Target, bacterial phosphoribosyl-AMP cyclohydrolase: MIELKFNEQGLIPAVVQDYKTGEVLMVAYMNKESFEKTLKGKKACFYSRSRKTLWLKGESSGNVQEVKEIYIDCDQDCILVKVKQVGDAACHTGYRSCFYRELKGGTLTVVGEKIFDPEKVYKK

Starting minibinder: GPPRPFEPSELEGMVIVRLEKRGILINQAQMDRIFDDVNELAPGPITSAEEADRVIDEAVRRWLARQ

Predicted complex (target, then binder):
């Protein structure tokens, strides 16, 4: 097993980056099991703190993140995952990236690319 | 479309959108507290949009009432 430094909750942050453009898409957490599933399945699998369960990103929605490269930071307490983002939207709010708001002069401004309207997709 | 479980991030997105319409931004600790109610109301998978709306609306309502 790679010697990763999980936090007190057994979690390690994973930064997810578009493997072609270098765009940072999202940050999520992995536990040991989700990290092993990510390596084996070559699809990003996280641990959802809110649902307290493994979360294979895109398994239900089709917006899977196919793993191309994995990097471990110098302190071994953070993972960088370079992925192909299937379905174009990494963020559940409908944006390409979860970093769609810019903080400038104390104000948040939406600057990201919106791919879908979550109200229309998540409501019947 | 065929029935499928809502992913955790989709449910979180439903919370975020509802609160953003009210001008409210929340952090992860606040999301976790909202999800204490989500997980109580729906401990298993949520497979319909109608159920997701009911559960998320109620959890958000409860959290707002505590603020």
């Amino acid at each position: 097993m790679i010697e990763l430094k999980f936090n007190e909750q057994g979690l390690i942050p994973a930064v997810v980056q578009d493997y072609k453009t270098g765009e940072v898409l999202m940050v999520a957490y992995m536990n040991k099991e989700s990290f092993e599933k990510t390596l084996k399945g070559k699809k990003a699998c996280f641990y959802s703190r809110s649902r307290k369960t493994l979360w294979l990103k895109g398994e239900s929605s089709g917006n899977v993140q196919e793993v191309k490269e994995i990097y471990i930071d110098c302190d071994q307490d953070c993972i960088l995952v370079k992925v192909k983002q299937v379905g174009d939207a990494a963020c559940h709010t409908g944006y390409r990236s979860c970093f769609y708001r810019e903080l400038k002069g104390g104000t948040l401004t939406v600057v990201g690319e919106k791919i879908f309207d979550p109200e229309k997709v998540y409501k019947k | 479309g065929p029935p499928r479980p809502f992913e955790p991030s989709e449910l979180e997105g439903m919370v975020i959108v509802r609160l953003e319409k009210r001008g409210i931004l929340i952090n992860q600790a606040q999301m976790d507290r909202i999800f204490d109610d989500v997980n109580e109301l729906a401990p298993g998978p949520i497979t319909s949009a109608e159920e997701a709306d009911r559960v998320i609306d109620e959890a958000v309502r409860r959290w707002l009432a505590r603020q």

The site takes in the target's polar stretch from S48 to S60, along with H92, T93 and Y122. The binder meets it with its N-terminal loop, its first two helices and the loop after helix 2. All structures and binding effects here are computed, not measured. Each mutant is built on and compared with the reference, the best design so far.

With R4L, P8K, S9I and E20I in place, predicted binding falls sharply. The mutant has no reliable pose. In the reference, R4 hydrogen-bonds to target S60, P8 and S9 rest against target W55, and E20 pairs with target Y100 and R101. Any of these contacts could be the one missed.

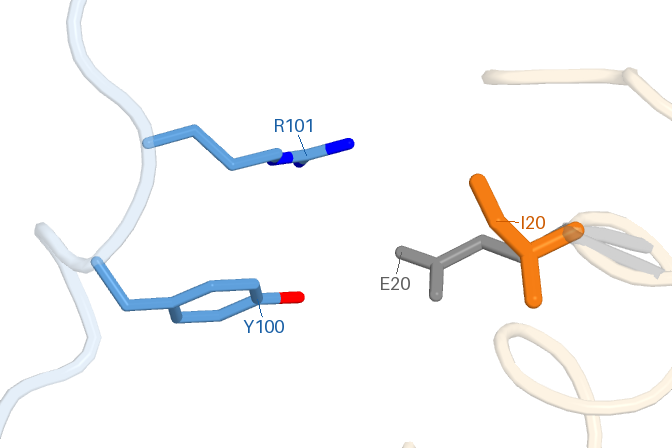
E20I near target Y100 and R101, overlaid on the reference pose, with the old side chain gray, the new one orange and the target blue. These views use one predicted model apiece and draw its polar contacts as dashes; the text follows the consensus of the predictions, so the two can differ.

S9F, E12K, V17A and Q28D: a much worse binder by prediction, again with no dependable pose. Phenylalanine may crowd target W55 and H92, and lysine reverses the charge of a hydrogen-bond partner of target S50, but neither effect is isolated.

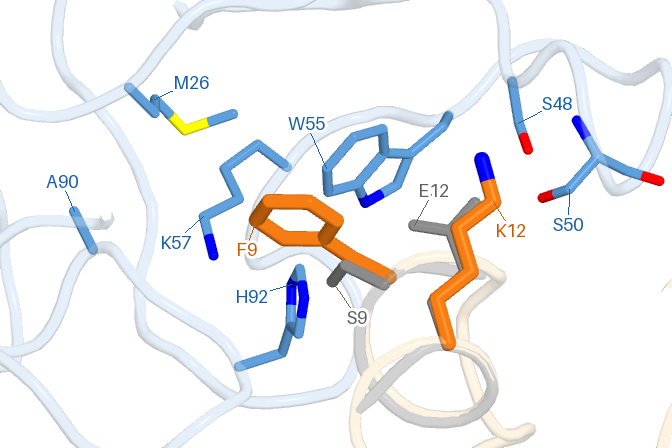
S9F and E12K overlaid on the reference pose, near target S50, W55, K57 and H92.

Looking at D32E, the computed binding verdict is favorable. On helix 2, D32 forms a salt bridge with target R49, whereas E32 packs against that arginine. The extra methylene may fit better while keeping a complementary charge nearby, though the contacts leave the gain unclear: binder E20 also loses its hydrogen bond to target Y100. This mutant becomes the reference.

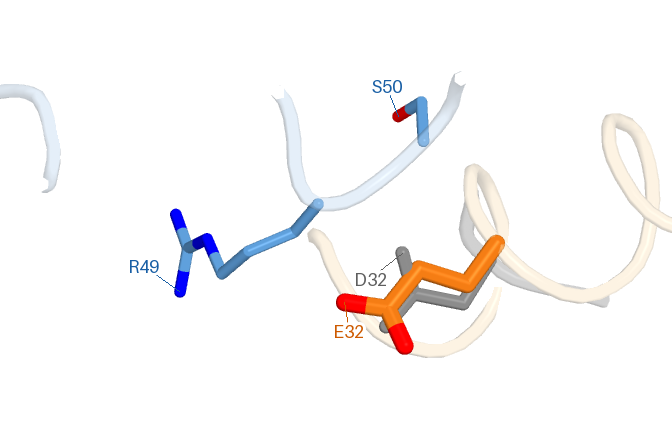
D32E beside target R49 and S50.

With E12P installed, the binder is expected to prove far inferior. E12 hydrogen-bonds to and packs against target S50, and without it no convincing pose emerges. Proline cannot make that side-chain bond and may also distort helix 1.

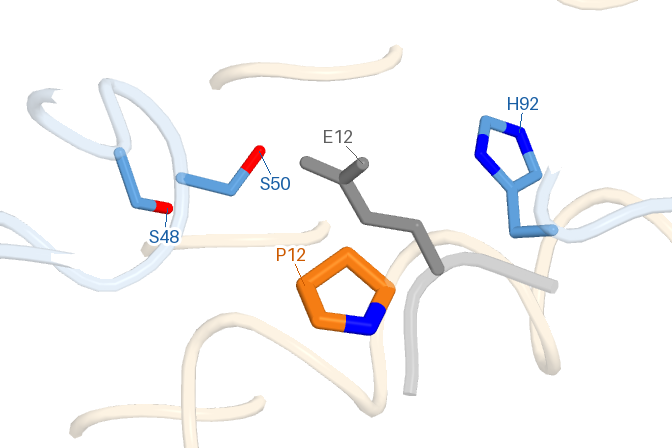
E12P overlaid on the reference pose, near target S48, S50 and H92.

With P5L in place, modelled binding stays about level. Both residues hydrogen-bond to target S60 through their own backbone, which probably explains the tolerance. Binder R4 and E7 shed some contacts with target S60 and S61 at no evident cost. P5 stays.

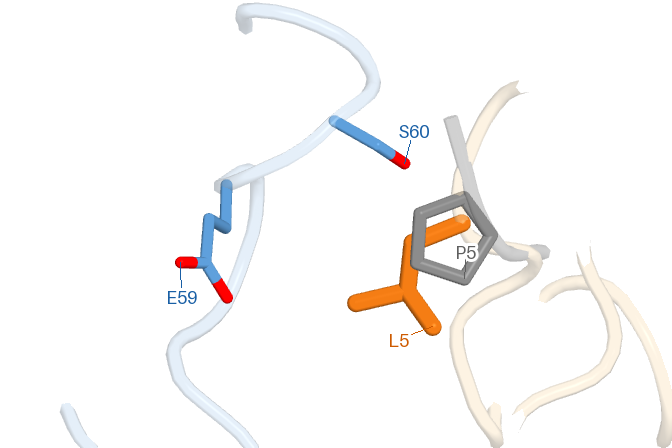
P5L beside target E59 and S60.

N39R: a far worse binder in the prediction. N39, on helix 2, hydrogen-bonds to target R51 and to the backbone of target S50, while the mutant finds no credible pose. A short neutral amide suits this spot. Arginine probably overshoots those partners and brings positive charge up against R51.

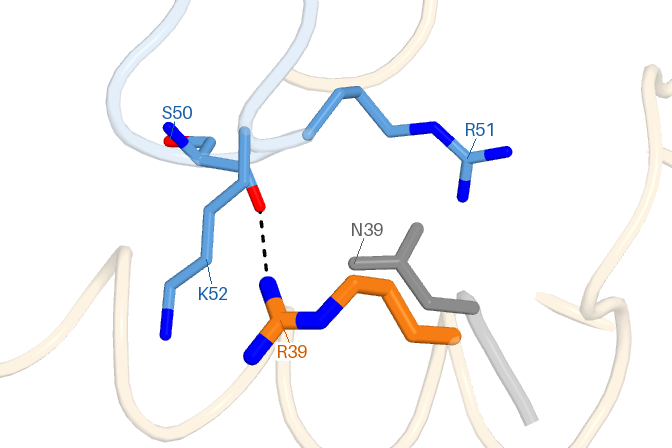
N39R near target S50, R51 and K52.

Looking at S9D, the predicted effect on binding is favorable. D9 keeps the serine's packing against target W55 and H92 and adds a salt bridge to target K57. That charge pair likely supplies the gain, even as binder E7 stops packing on W55. D9 joins E32 in the reference.

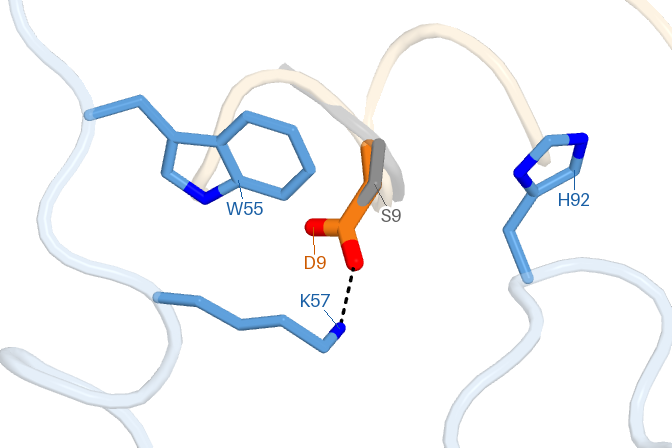
S9D among target W55, K57 and H92.

With Q30D installed, the binder is predicted to be roughly equivalent. Neither side chain at this helix 2 position holds a contact with the target, so the added charge has no partner. Q30 stays.

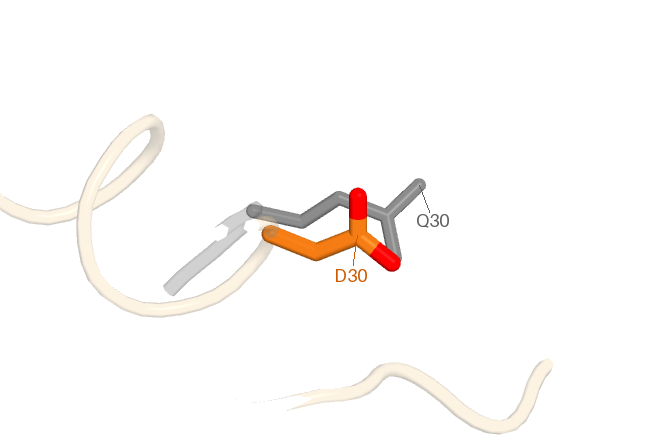
Q30D, with no target residue close enough to draw.

With P5V, G13L, L25V and D53H in place, computed binding rises. G13 only grazes target H92, whereas L13 packs against both H92 and T93. Filling that space with a nonpolar, helix-friendly side chain is the likeliest cause, though it is not tested alone. V5 keeps the backbone bond to target S60, and V25 and H53 make no lasting contact. Binder E7 regains its packing on target W55 but loses that on G58, and binder R4 stops packing on target S60 and S61. All four substitutions enter the reference.

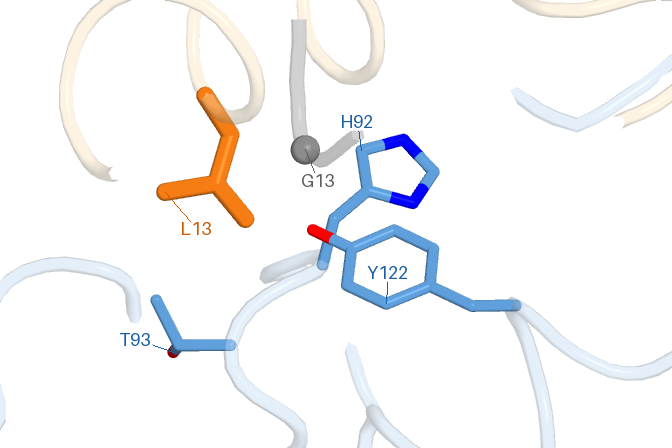
G13L near target H92, T93 and Y122.

I56V: essentially no change in predicted binding. This helix 3 position stays clear of the target with either residue. Binder L11 picks up packing on target R51 without apparent benefit, and I56 is retained.

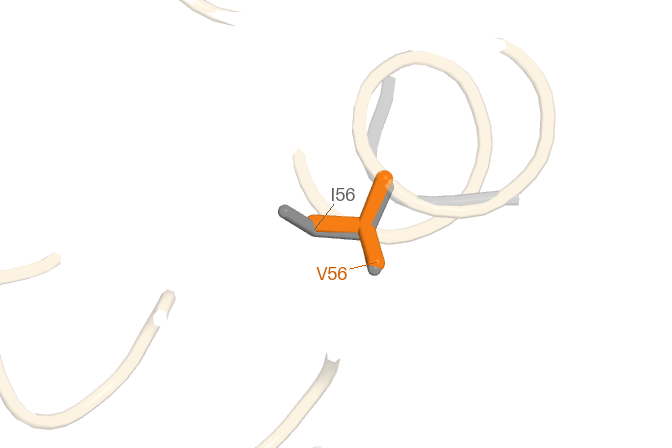
I56V, with no target residue in drawing range.

Looking at R33S, the modelled binding verdict is neutral. Although it neighbors E32, position 33 has no persistent target contact as arginine or serine. R33 stays.

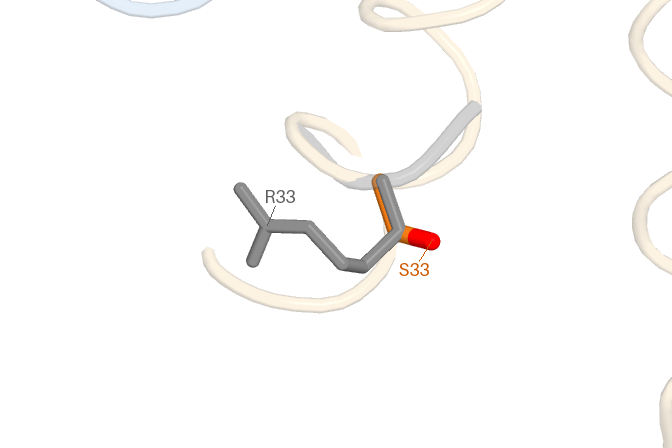
R33S, shown without any nearby target residue.

With P8V, E10T, E12Y and P43E installed, the binder is expected to be greatly inferior. No trustworthy pose remains. The mutant replaces the proline nestled against target S48, R51 and W55, the glutamate resting on target H92, and the glutamate bonded to target S50. Position 12 is a suspect given E12P, but the blame cannot be divided.

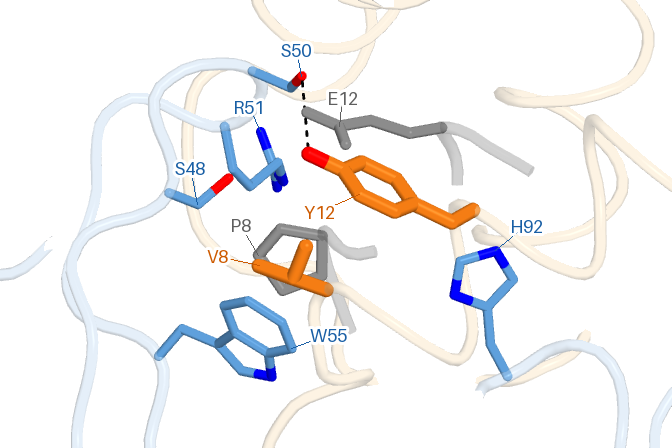
P8V and E12Y near target S48, S50, R51, W55 and H92.

With K21A in place, predicted binding holds about steady. K21 forms a salt bridge with target E119 in the starting design, but that is already gone in the reference, so alanine has little to remove. Elsewhere, binder P3 gains a backbone bond to target S60 and binder E10 nears the like-charged target E119. K21 stays.

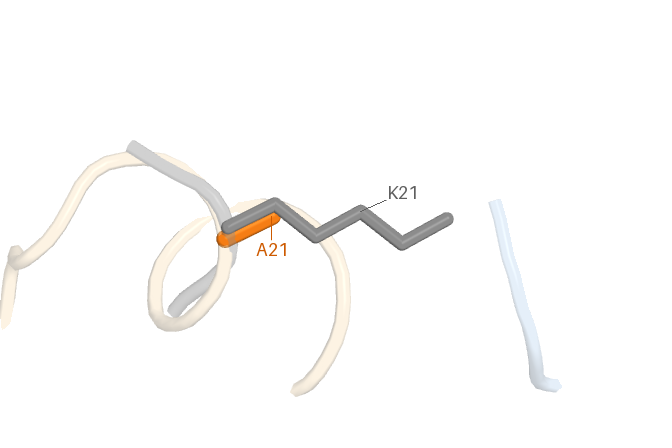
K21A, with no target residue near enough to show.

V38I: no appreciable change in computed binding. Both side chains merely brush target R51. New contacts elsewhere, including a hydrogen bond from binder Q28 to target S50, bring no clear benefit, and V38 is kept.

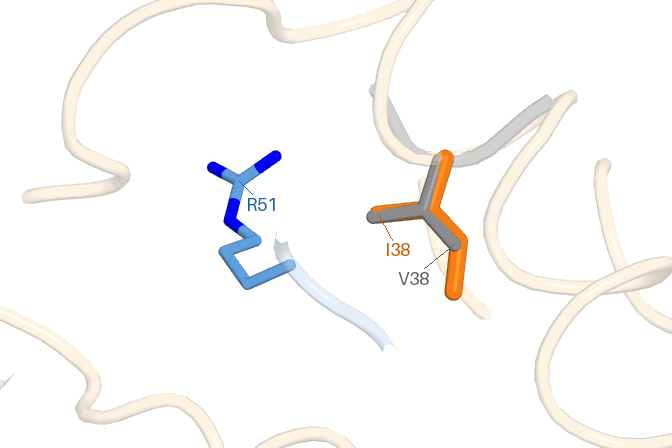
V38I beside target R51.

Looking at I46D, the predicted binding verdict is unfavorable. I46 only skims target R51, and D46 forms no salt bridge in its place. Binder G44 loses its backbone hydrogen bond to R51, which suggests that isoleucine helps position the loop after helix 2.

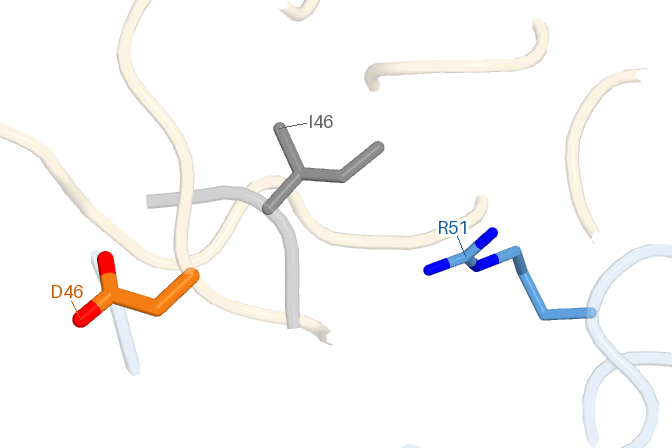
I46D near target R51.

With V5F, E10D, Q28N and I46H installed, the binder is modelled as far inferior. F5 adds packing on target E59 and S60, but the shorter D10 and N28 fall back from target H92 and R49. Binder E32 also leaves R49, and the bond from binder G44 to target R51 disappears, as it does with I46D. Lost reach and a shifted loop may both contribute.

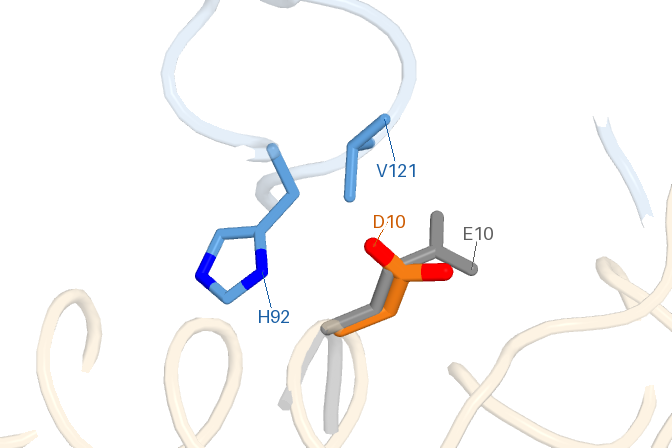
E10D near target H92 and V121.

With L13H, Q28L, F35M and A42K in place, expected binding drops steeply. H13 touches target H92 but no longer T93, and L28 scarcely reaches target R49. M35 preserves packing on target S50 and R51, and K42 keeps the backbone bond to R51, though it adds a like charge nearby. Binder D9 loses a hydrogen bond to H92, and binder M14 comes off target Y122. A poorer fit along helix 1 is plausible, but no one substitution can be singled out.

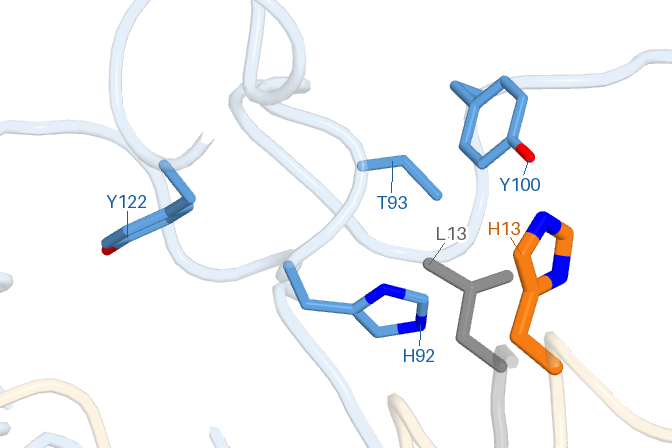
L13H near target H92, T93, Y100 and Y122.

P3S, E10Y, P45V and I46R: a worse binder, as predicted by the computation. Y10 packs on target Y122 instead of H92, and binder M14 loses Y122, perhaps displaced by the ring. S3 and R46 have no stable target contact, and V45 grazes target R51 just as the proline does. Since I46D alone lowers predicted binding, removing the isoleucine may contribute here too.

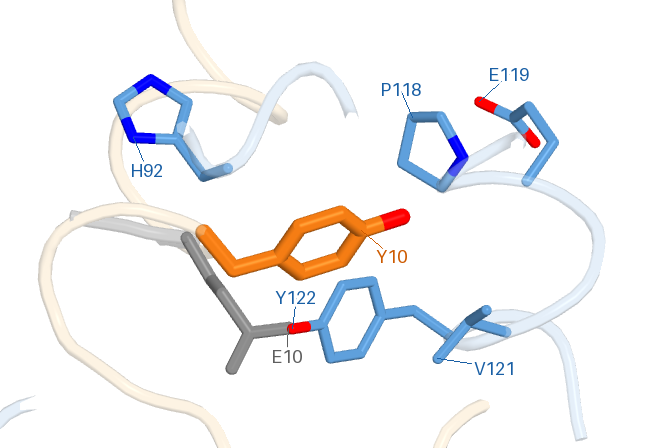
E10Y near target H92, E119, V121 and Y122.

The best design overall carries P5V, S9D, G13L, L25V, D32E and D53H. Its modelled interface is confident, and it is predicted to bind far better than the start.

Final sequence: GPPRVFEPDELELMVIVRLEKRGIVINQAQMERIFDDVNELAPGPITSAEEAHRVIDEAVRRWLARQ

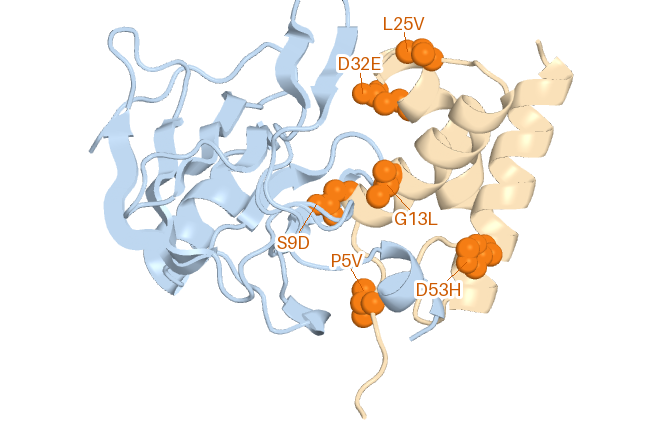
The final complex, target pale blue and binder pale orange, with side chains that differ from the start as orange spheres.

For this target, the predictions favor acidic side chains that can reach its basic and polar groups: D9 at target K57 and H92, E12 at target S50, and the longer glutamate at position 32 against target R49. Binder E7 adds hydrogen bonds to target W55 and the backbone of G58 and E59, while E10 and Q28 rest on target H92 and R49. Nonpolar packing comes from P8 at target W55, L13 at target H92 and T93, M14 at target Y122, and F35 at target S50 and R51, though these are never varied alone. Target R51 is held by the small amide of binder N39 and the backbones of A42 and G44, with I46 apparently supporting that loop. Binder position 5 bonds through its backbone and accepts more than one side chain.

The clearest predicted penalties come from proline at binder position 12, arginine at 39 and aspartate at 46. Bulky hydrophobic residues at 9 and replacements at 8, 10 or 28 also warrant caution, although they appear only in combinations. The single substitutions tried at 21, 30, 33, 38 and 56, which have little or no target contact, leave predicted binding about where it is.